# Designing a nanobody against a PUA domain-containing protein from Nitrososphaerota

Target sequence: MKFHRLSKSDLRRVCEEFAGLGVGSRVKEGAVLEDEGARLYWLDGLILAQEGGLRFPALDEQANATLLRSMPSLVVDMGAVAKIAGGADVMGPGVVKVRGNFGAGNLVVVRDERHDRALAICRALVDSGSIQPRSRGRVAENIHHPGDRVWRLMERLRELLS

Starting nanobody, numbered sequentially along the chain: EVQLQESGGGLVQAGGSLRLSCAASGSLGEFYIMGWYRQAPGKQREVVAVINSFGSTNYVDSVKGRFTISRDNAKNTVYLQMNSLKPEDTAVYYCNVRDAFNPSNEEWGKGTLVTVSS

Predicted complex (target, then binder):
Amino acid sequence: MKFHRLSKSDLRRVCEEFAGLGVGSRVKEGAVLEDEGARLYWLDGLILAQEGGLRFPALDEQANATLLRSMPSLVVDMGAVAKIAGGADVMGPGVVKVRGNFGAGNLVVVRDERHDRALAICRALVDSGSIQPRSRGRVAENIHHPGDRVWRLMERLRELLS
Amino acid sequence: EVQLQESGGGLVQAGGSLRLSCAASGSLGEFYIMGWYRQAPGKQREVVAVINSFGSTNYVDSVKGRFTISRDNAKNTVYLQMNSLKPEDTAVYYCNVRDAFNPSNEEWGKGTLVTVSS
Repeated sequence: MKFHRLSKSDLRRVCEEFAGLGVGSRVKEGAVLEDEGARLYWLDGLILAQEGGLRFPALDEQANATLLRSMPSLVVDMGAVAKIAGGADVMGPGVVKVRGNFGAGNLVVVRDERHDRALAICRALVDSGSIQPRSRGRVAENIHHPGDRVWRLMERLRELLS
Repeated sequence: EVQLQESGGGLVQAGGSLRLSCAASGSLGEFYIMGWYRQAPGKQREVVAVINSFGSTNYVDSVKGRFTISRDNAKNTVYLQMNSLKPEDTAVYYCNVRDAFNPSNEEWGKGTLVTVSS
């Protein structure tokens, strides 16, 4: 495990790497936790992850509220909630609504239809326009869910920053 | 309010096994993470394994393949099966529960001591 505050030059580099998620260049301070082949960054209150060549926000509604709400989303029926929050990929029959536009490879937030909670961060496998209520097959790959490695490291990061 | 009670700690020789239990009383809500943490003398508390309310599990690398976390929904109890124990597994083991989307809303057990002799 390695934890440290970012230098000004490293902070600029990291903000550029996360610019696709809307991270600005005016971030004043940052930190990184590196462990178990993953990196978690704290950037002026945002919590961001890098794992398996992917960069994505952690599921922290308090820290990342604006960021998560700005992302496109897949709304799933209540029957799909348990599987997706448990790490399963998103299947087309479970999708009840698509919010926003995205292509294959883009990140999406999966939300439940009742409470609009962020259940998972997924990578789309198909374009948003091709997802229909009766579509078959896998439409998004689950890359981050509550209780996974990134979630555990998020908890550790918060402890180290306090 | 939720209260947690650990049991199953003790003294065991290296290579042995123990099973820890954590019984939760009260309402756990819909989205929660339960887990086992440990603190060795002079060290910071560290995560060992977690399980979410839908059965997804995750382990720290040092225990993968040796420890198994599981849940009995009927008894509202979480278990940690610890096999192939090593002296470095010696610690006080704590159970924790927290809201998956508001982790500051959490409860801790009082801990159970596990001692692994060489």

All structures and outcomes here come from a structural model, so they are plausible predictions that no experiment has checked.

## Round 1: F31T and R98K

What happens when the nanobody takes F31T in CDR1 and R98K in CDR3?

Prediction: Binding is improved, and this design becomes the incumbent. F31 rested against the target's V81 and R117, which the smaller threonine only grazes. K98, like the arginine, lies against target W151 and forms a salt bridge with E155. Binder F54 and A100 gain contacts with target G86 and P146, respectively. Neither substitution can be credited alone.

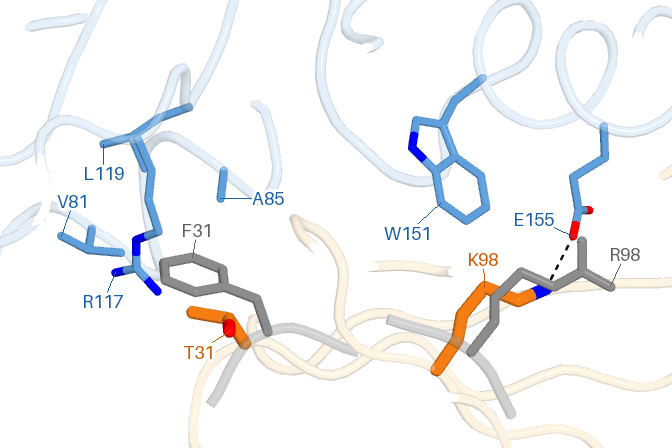
F31T and R98K, with old side chains gray, new ones orange and target residues, including V81, R117, W151 and E155, blue. Each close-up shows one of several predicted models, with close polar atoms joined by dashes; some don't hold up in repeat predictions, and the text doesn't count them.

## Round 2: T31L and F54L

How do leucines at position 31 and at CDR2 position 54 fare?

Prediction: Affinity decreases sharply. L31 reaches the target's A82, but L54 keeps only A82 and K83, losing the ring's contact with G86. Binder V50 and N58 also stop nestling against target R152, losses that may outweigh a new salt bridge from binder K64 to target E36.

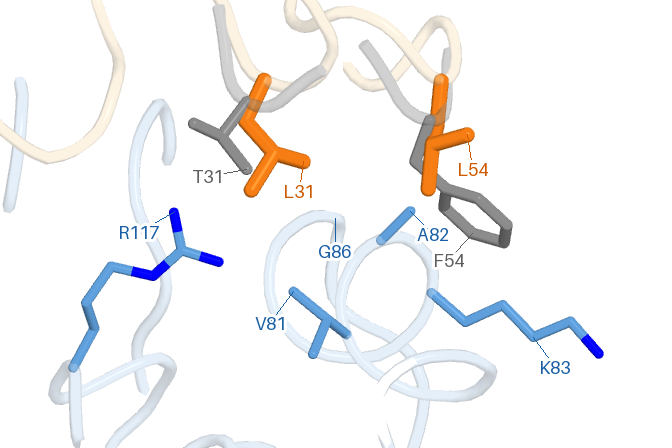
T31L and F54L beside target V81, A82, K83, G86 and R117.

## Round 3: I33T and N58H

What about I33T in CDR1 with N58H in CDR2?

Prediction: Binding is greatly reduced, and the model cannot place the nanobody reliably. In the incumbent, I33 covers the target's P146 and W151, while N58 touches D148 and hydrogen-bonds to R152. A polar threonine may suit the first patch poorly, or histidine may misfit the second.

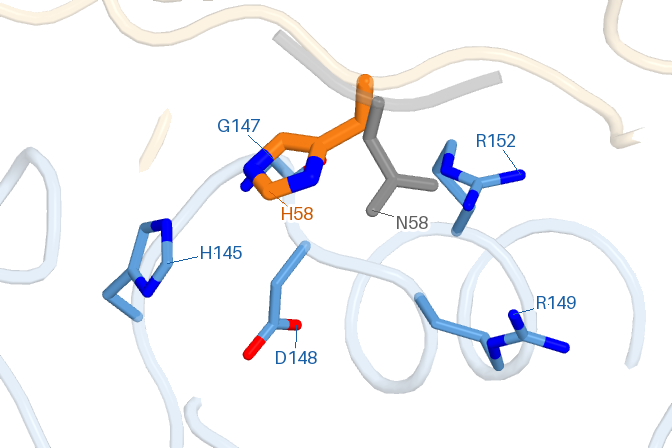
N58H near target D148, R149 and R152.

## Round 4: N52S and K98H

What follows from shortening CDR2's N52 to serine and replacing K98 with histidine?

Prediction: There is a large decrease in affinity. N52 lightly touched the target's A85, G86, H145 and P146, whereas serine makes no lasting contact. H98 hydrogen-bonds to target W151 and E155, but the salt bridge is gone, as expected for a mostly neutral side chain. Either loss could matter.

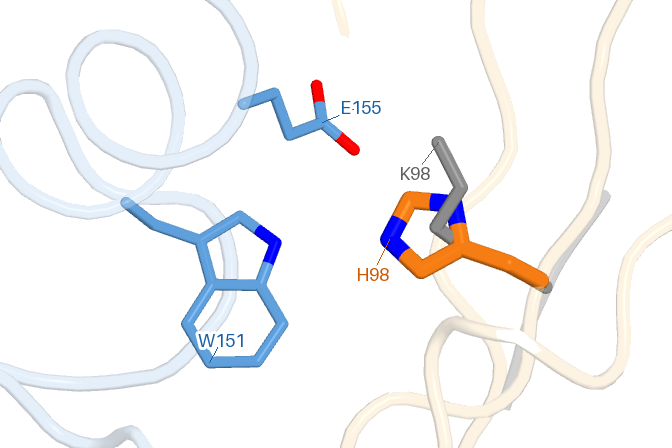
K98H with target W151 and E155.

## Round 5: T31N, K98R and N102D

How does the design respond to T31N, a return to arginine at 98, and N102D in CDR3?

Prediction: Binding is reduced. N31 only skims the target's V81, A82 and R117, R98 preserves the contacts with target W151 and E155, and position 102 stays off the interface. These similar contacts do not explain the decline.

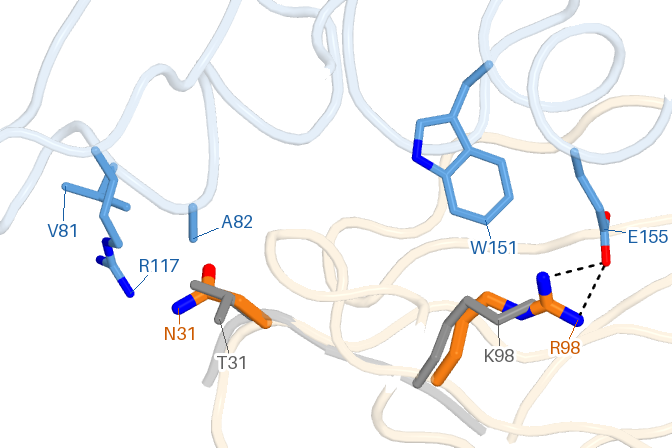
T31N and K98R near target V81, A82, R117, W151 and E155.

## Round 6: S56E

What does a glutamate do at CDR2 position 56?

Prediction: Affinity decreases steeply. S56 sat against the target's G86 and hydrogen-bonded to its backbone. Glutamate bonds to target H145 instead, and binder V50 and N58 lose their close fit with target R152. A long, charged side chain here may unsettle the rest of CDR2.

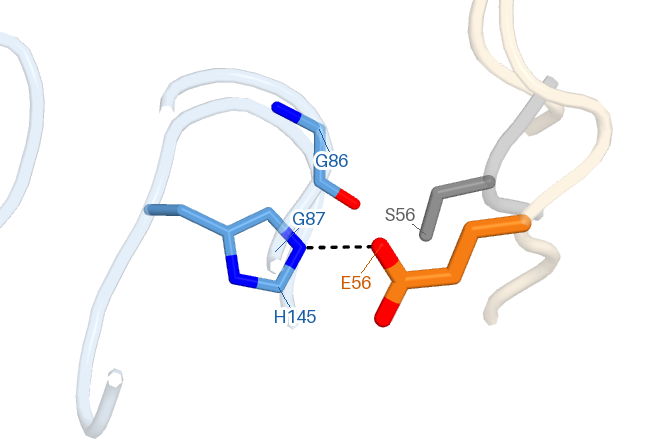
S56E beside target G86, G87 and H145.

## Round 7: Y59I

And if isoleucine replaces tyrosine at CDR2 position 59?

Prediction: Affinity increases, making this the new incumbent. Y59 hydrogen-bonded to the target's R152 through its backbone, while I59 barely reaches that residue. The contacts offer no explanation for the gain.

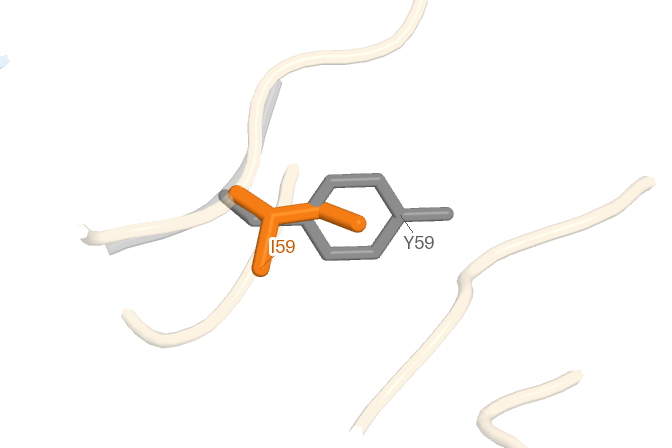
Y59I, with no target residue close enough to be drawn.

## Round 8: I33V

Does trimming I33 to valine matter?

Prediction: Binding is essentially unchanged, so the incumbent stays. Valine keeps the target's W151 but loses P146, whose backbone gains a hydrogen bond from binder N52. A slightly smaller hydrophobic residue seems to serve about as well.

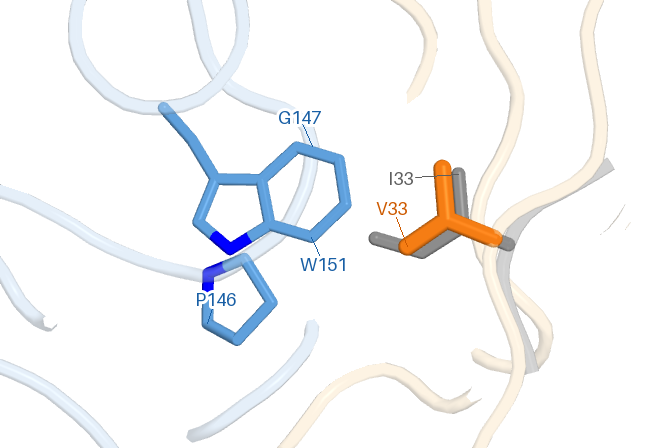
I33V with target P146, G147 and W151.

## Round 9: N102D

What does N102D do by itself?

Prediction: Affinity holds about level, and the substitution is not kept. Neither side chain contacts the target consistently. This suggests that round 5's decline came from its other substitutions, although the incumbent has changed since.

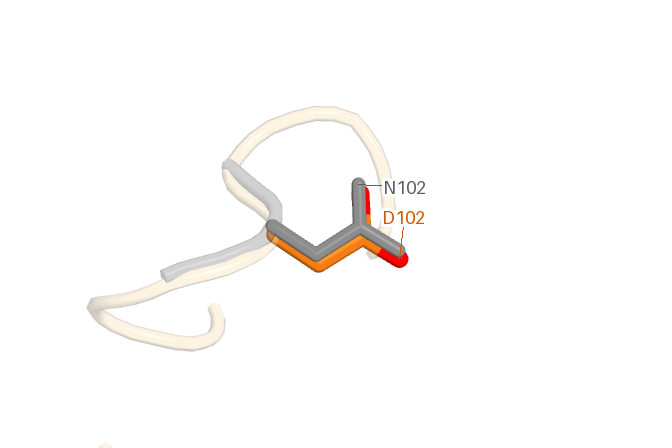
N102D, with no target residue near enough to show.

## Round 10: I33V, F54L and S56H

How does I33V fare alongside F54L and S56H?

Prediction: Binding is reduced. V33 covers the target's P146, G147 and W151, and H56 leans on its H145. However, L54 loses target A82, and binder N58 fits less closely against target R152. Since I33V alone was neutral, the CDR2 substitutions are the likelier cause.

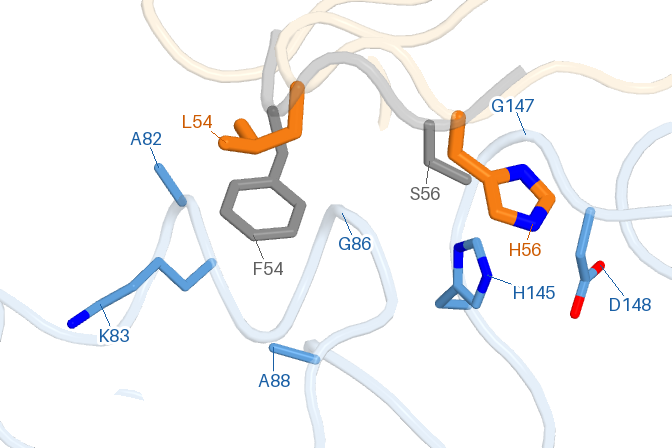
F54L and S56H near target A82, K83, G86 and H145.

## Round 11: S56P

What happens with proline at position 56?

Prediction: Binding is about unchanged, and the incumbent remains. Proline brushes the target's G86 and H145, as serine does in this incumbent, while binder N52 gains hydrogen bonds to the backbone of target A85 and P146. A compact residue apparently fits here even without a hydroxyl.

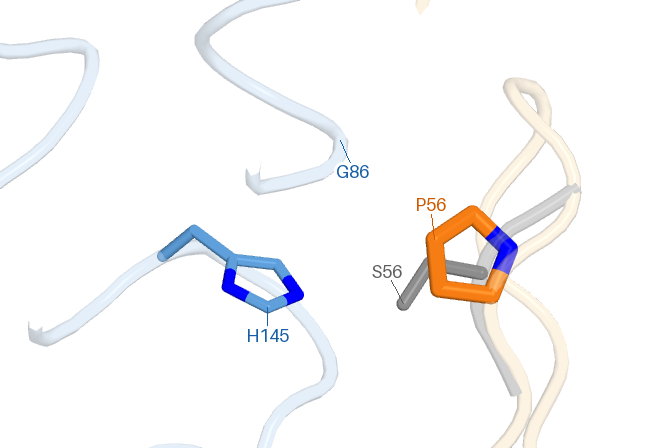
S56P beside target G86 and H145.

## Round 12: V50Q

What is the effect of glutamine at CDR2 position 50?

Prediction: Affinity decreases substantially. V50 fits against the target's G147 and R152, whereas glutamine makes only glancing contact with its W151, R152 and E155. Binder F54 also loses target A82. The site probably favors a short, nonpolar side chain.

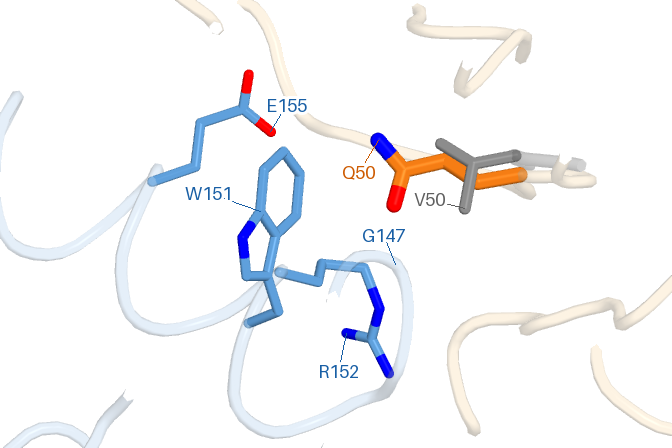
V50Q among target G147, W151, R152 and E155.

## Round 13: F54R

How does arginine compare with phenylalanine at position 54?

Prediction: Binding is strongly reduced. R54 retains the target's A82 and K83 and hydrogen-bonds to the K83 backbone, but loses G86. It also brings a positive charge near that lysine. With both leucine-containing designs faring worse too, a flat ring may best match this stretch of helix.

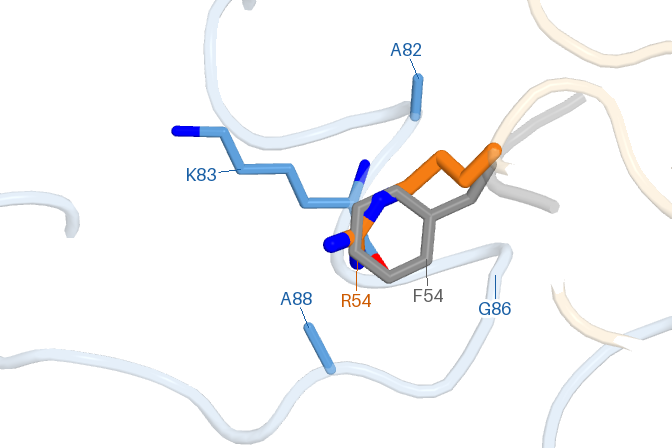
F54R with target A82, K83, G86 and A88.

## Round 14: I33V, S56P and N102D

What happens when I33V, S56P and N102D are combined?

Prediction: Affinity increases, and all three enter the incumbent. V33 adds the target's G147 to P146 and W151, P56 remains peripheral, and D102 stays clear. Binder N52 hydrogen-bonds to the backbone of target A85 and P146, while binder F101 trades target P146 for V81. Each substitution was neutral alone, so small benefits may be adding up.

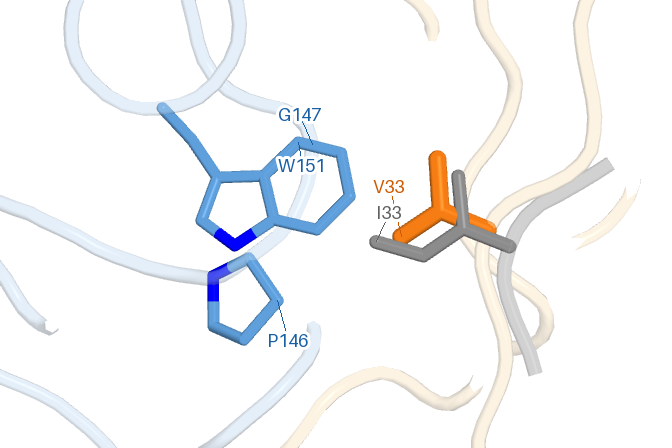
I33V against target P146, G147 and W151.

## Round 15: N58S, K98L and A100L

What comes of N58S together with leucines at CDR3 positions 98 and 100?

Prediction: Binding is heavily reduced, with no dependable bound arrangement. Leucine cannot reproduce K98's salt bridge to the target's E155. Serine may be too short for N58's hydrogen bond to target R152, and L100 may crowd target P146. Their individual effects cannot be separated.

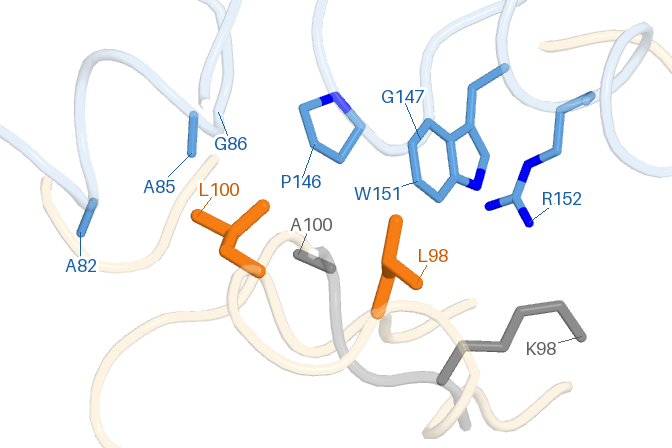
K98L and A100L near target P146, G147, W151 and R152.

## Round 16: T31K and N52T

How does the nanobody respond to T31K with N52T?

Prediction: Affinity decreases markedly, and the model again finds no convincing placement. T31 only grazed the target, but N52 hydrogen-bonded to the backbone of its A85 and P146. Threonine may lack the necessary reach, as serine may have in round 4, though the lysine could also contribute.

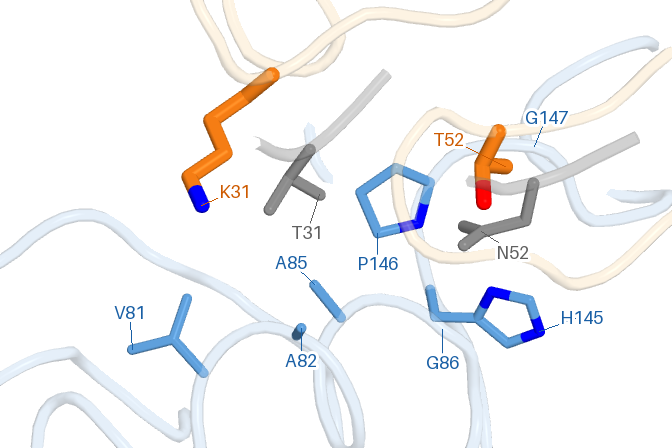
T31K and N52T near target V81, A82, A85 and P146.

## Round 17: I59V, A100L and F101Y

What do I59V in CDR2 and A100L and F101Y in CDR3 do together?

Prediction: Binding is much reduced, and the nanobody shifts on the target. V59 loses its faint contacts, while L100 still touches target P146. Y101 leaves the target's V81 and A85, hydrogen-bonding to D112 and lying along H115, R117, A118 and L119. Binder V33 and V50 both lose target G147. Added bulk or the new hydroxyl may drive the shift.

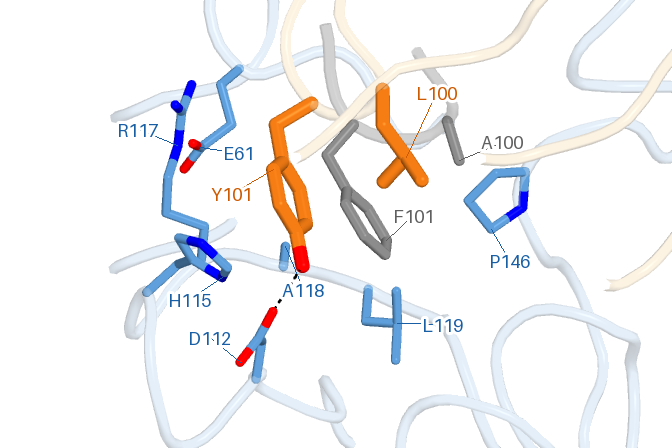
A100L and F101Y with target D112, H115, R117, L119 and P146.

## The final design

The best design comes from round 14 and carries F31T, I33V, S56P, Y59I, R98K and N102D. Its predicted binding is greatly improved over the start, and its interface is modelled with confidence.

Final sequence: EVQLQESGGGLVQAGGSLRLSCAASGSLGETYVMGWYRQAPGKQREVVAVINSFGPTNIVDSVKGRFTISRDNAKNTVYLQMNSLKPEDTAVYYCNVKDAFDPSNEEWGKGTLVTVSS

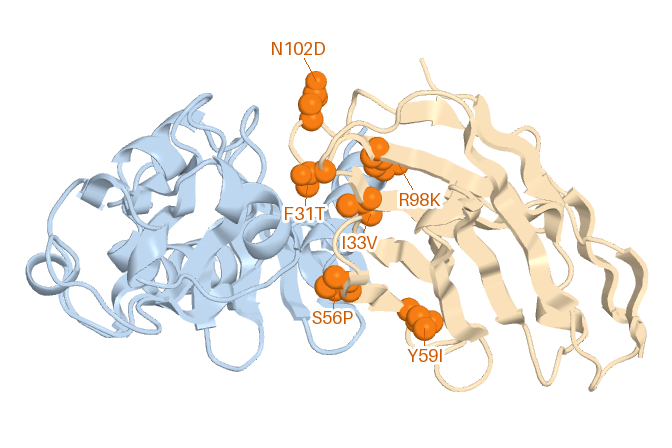
The final complex, with the target pale blue, the nanobody pale orange and substituted side chains as orange spheres.

## What this target wants

The predictions favor compact, nonpolar residues over the target's P146, G147, W151 and R152, supplied by binder V33, V50 and A100. They also favor phenylalanines at binder position 54, against target A82, K83 and G86, and at 101, against target V81, A85, R117 and L119.

Polar contacts complete the modelled interface. Binder N52 bonds to the target backbone, N58 to target R152, and K98 pairs with target E155. In the framework, which was never varied, Y37 and Q44 hydrogen-bond to target E155 and R156. At the edges, the predictions favor threonine at binder position 31, serine or proline at 56, and isoleucine at 59.

The clearest substitutions to avoid are V50Q, F54R and S56E, each of which sharply reduces predicted binding alone. Replacing N52 or N58, removing the charge at 98, or enlarging A100 or F101 also looks unfavorable, but those changes were only tried in combinations.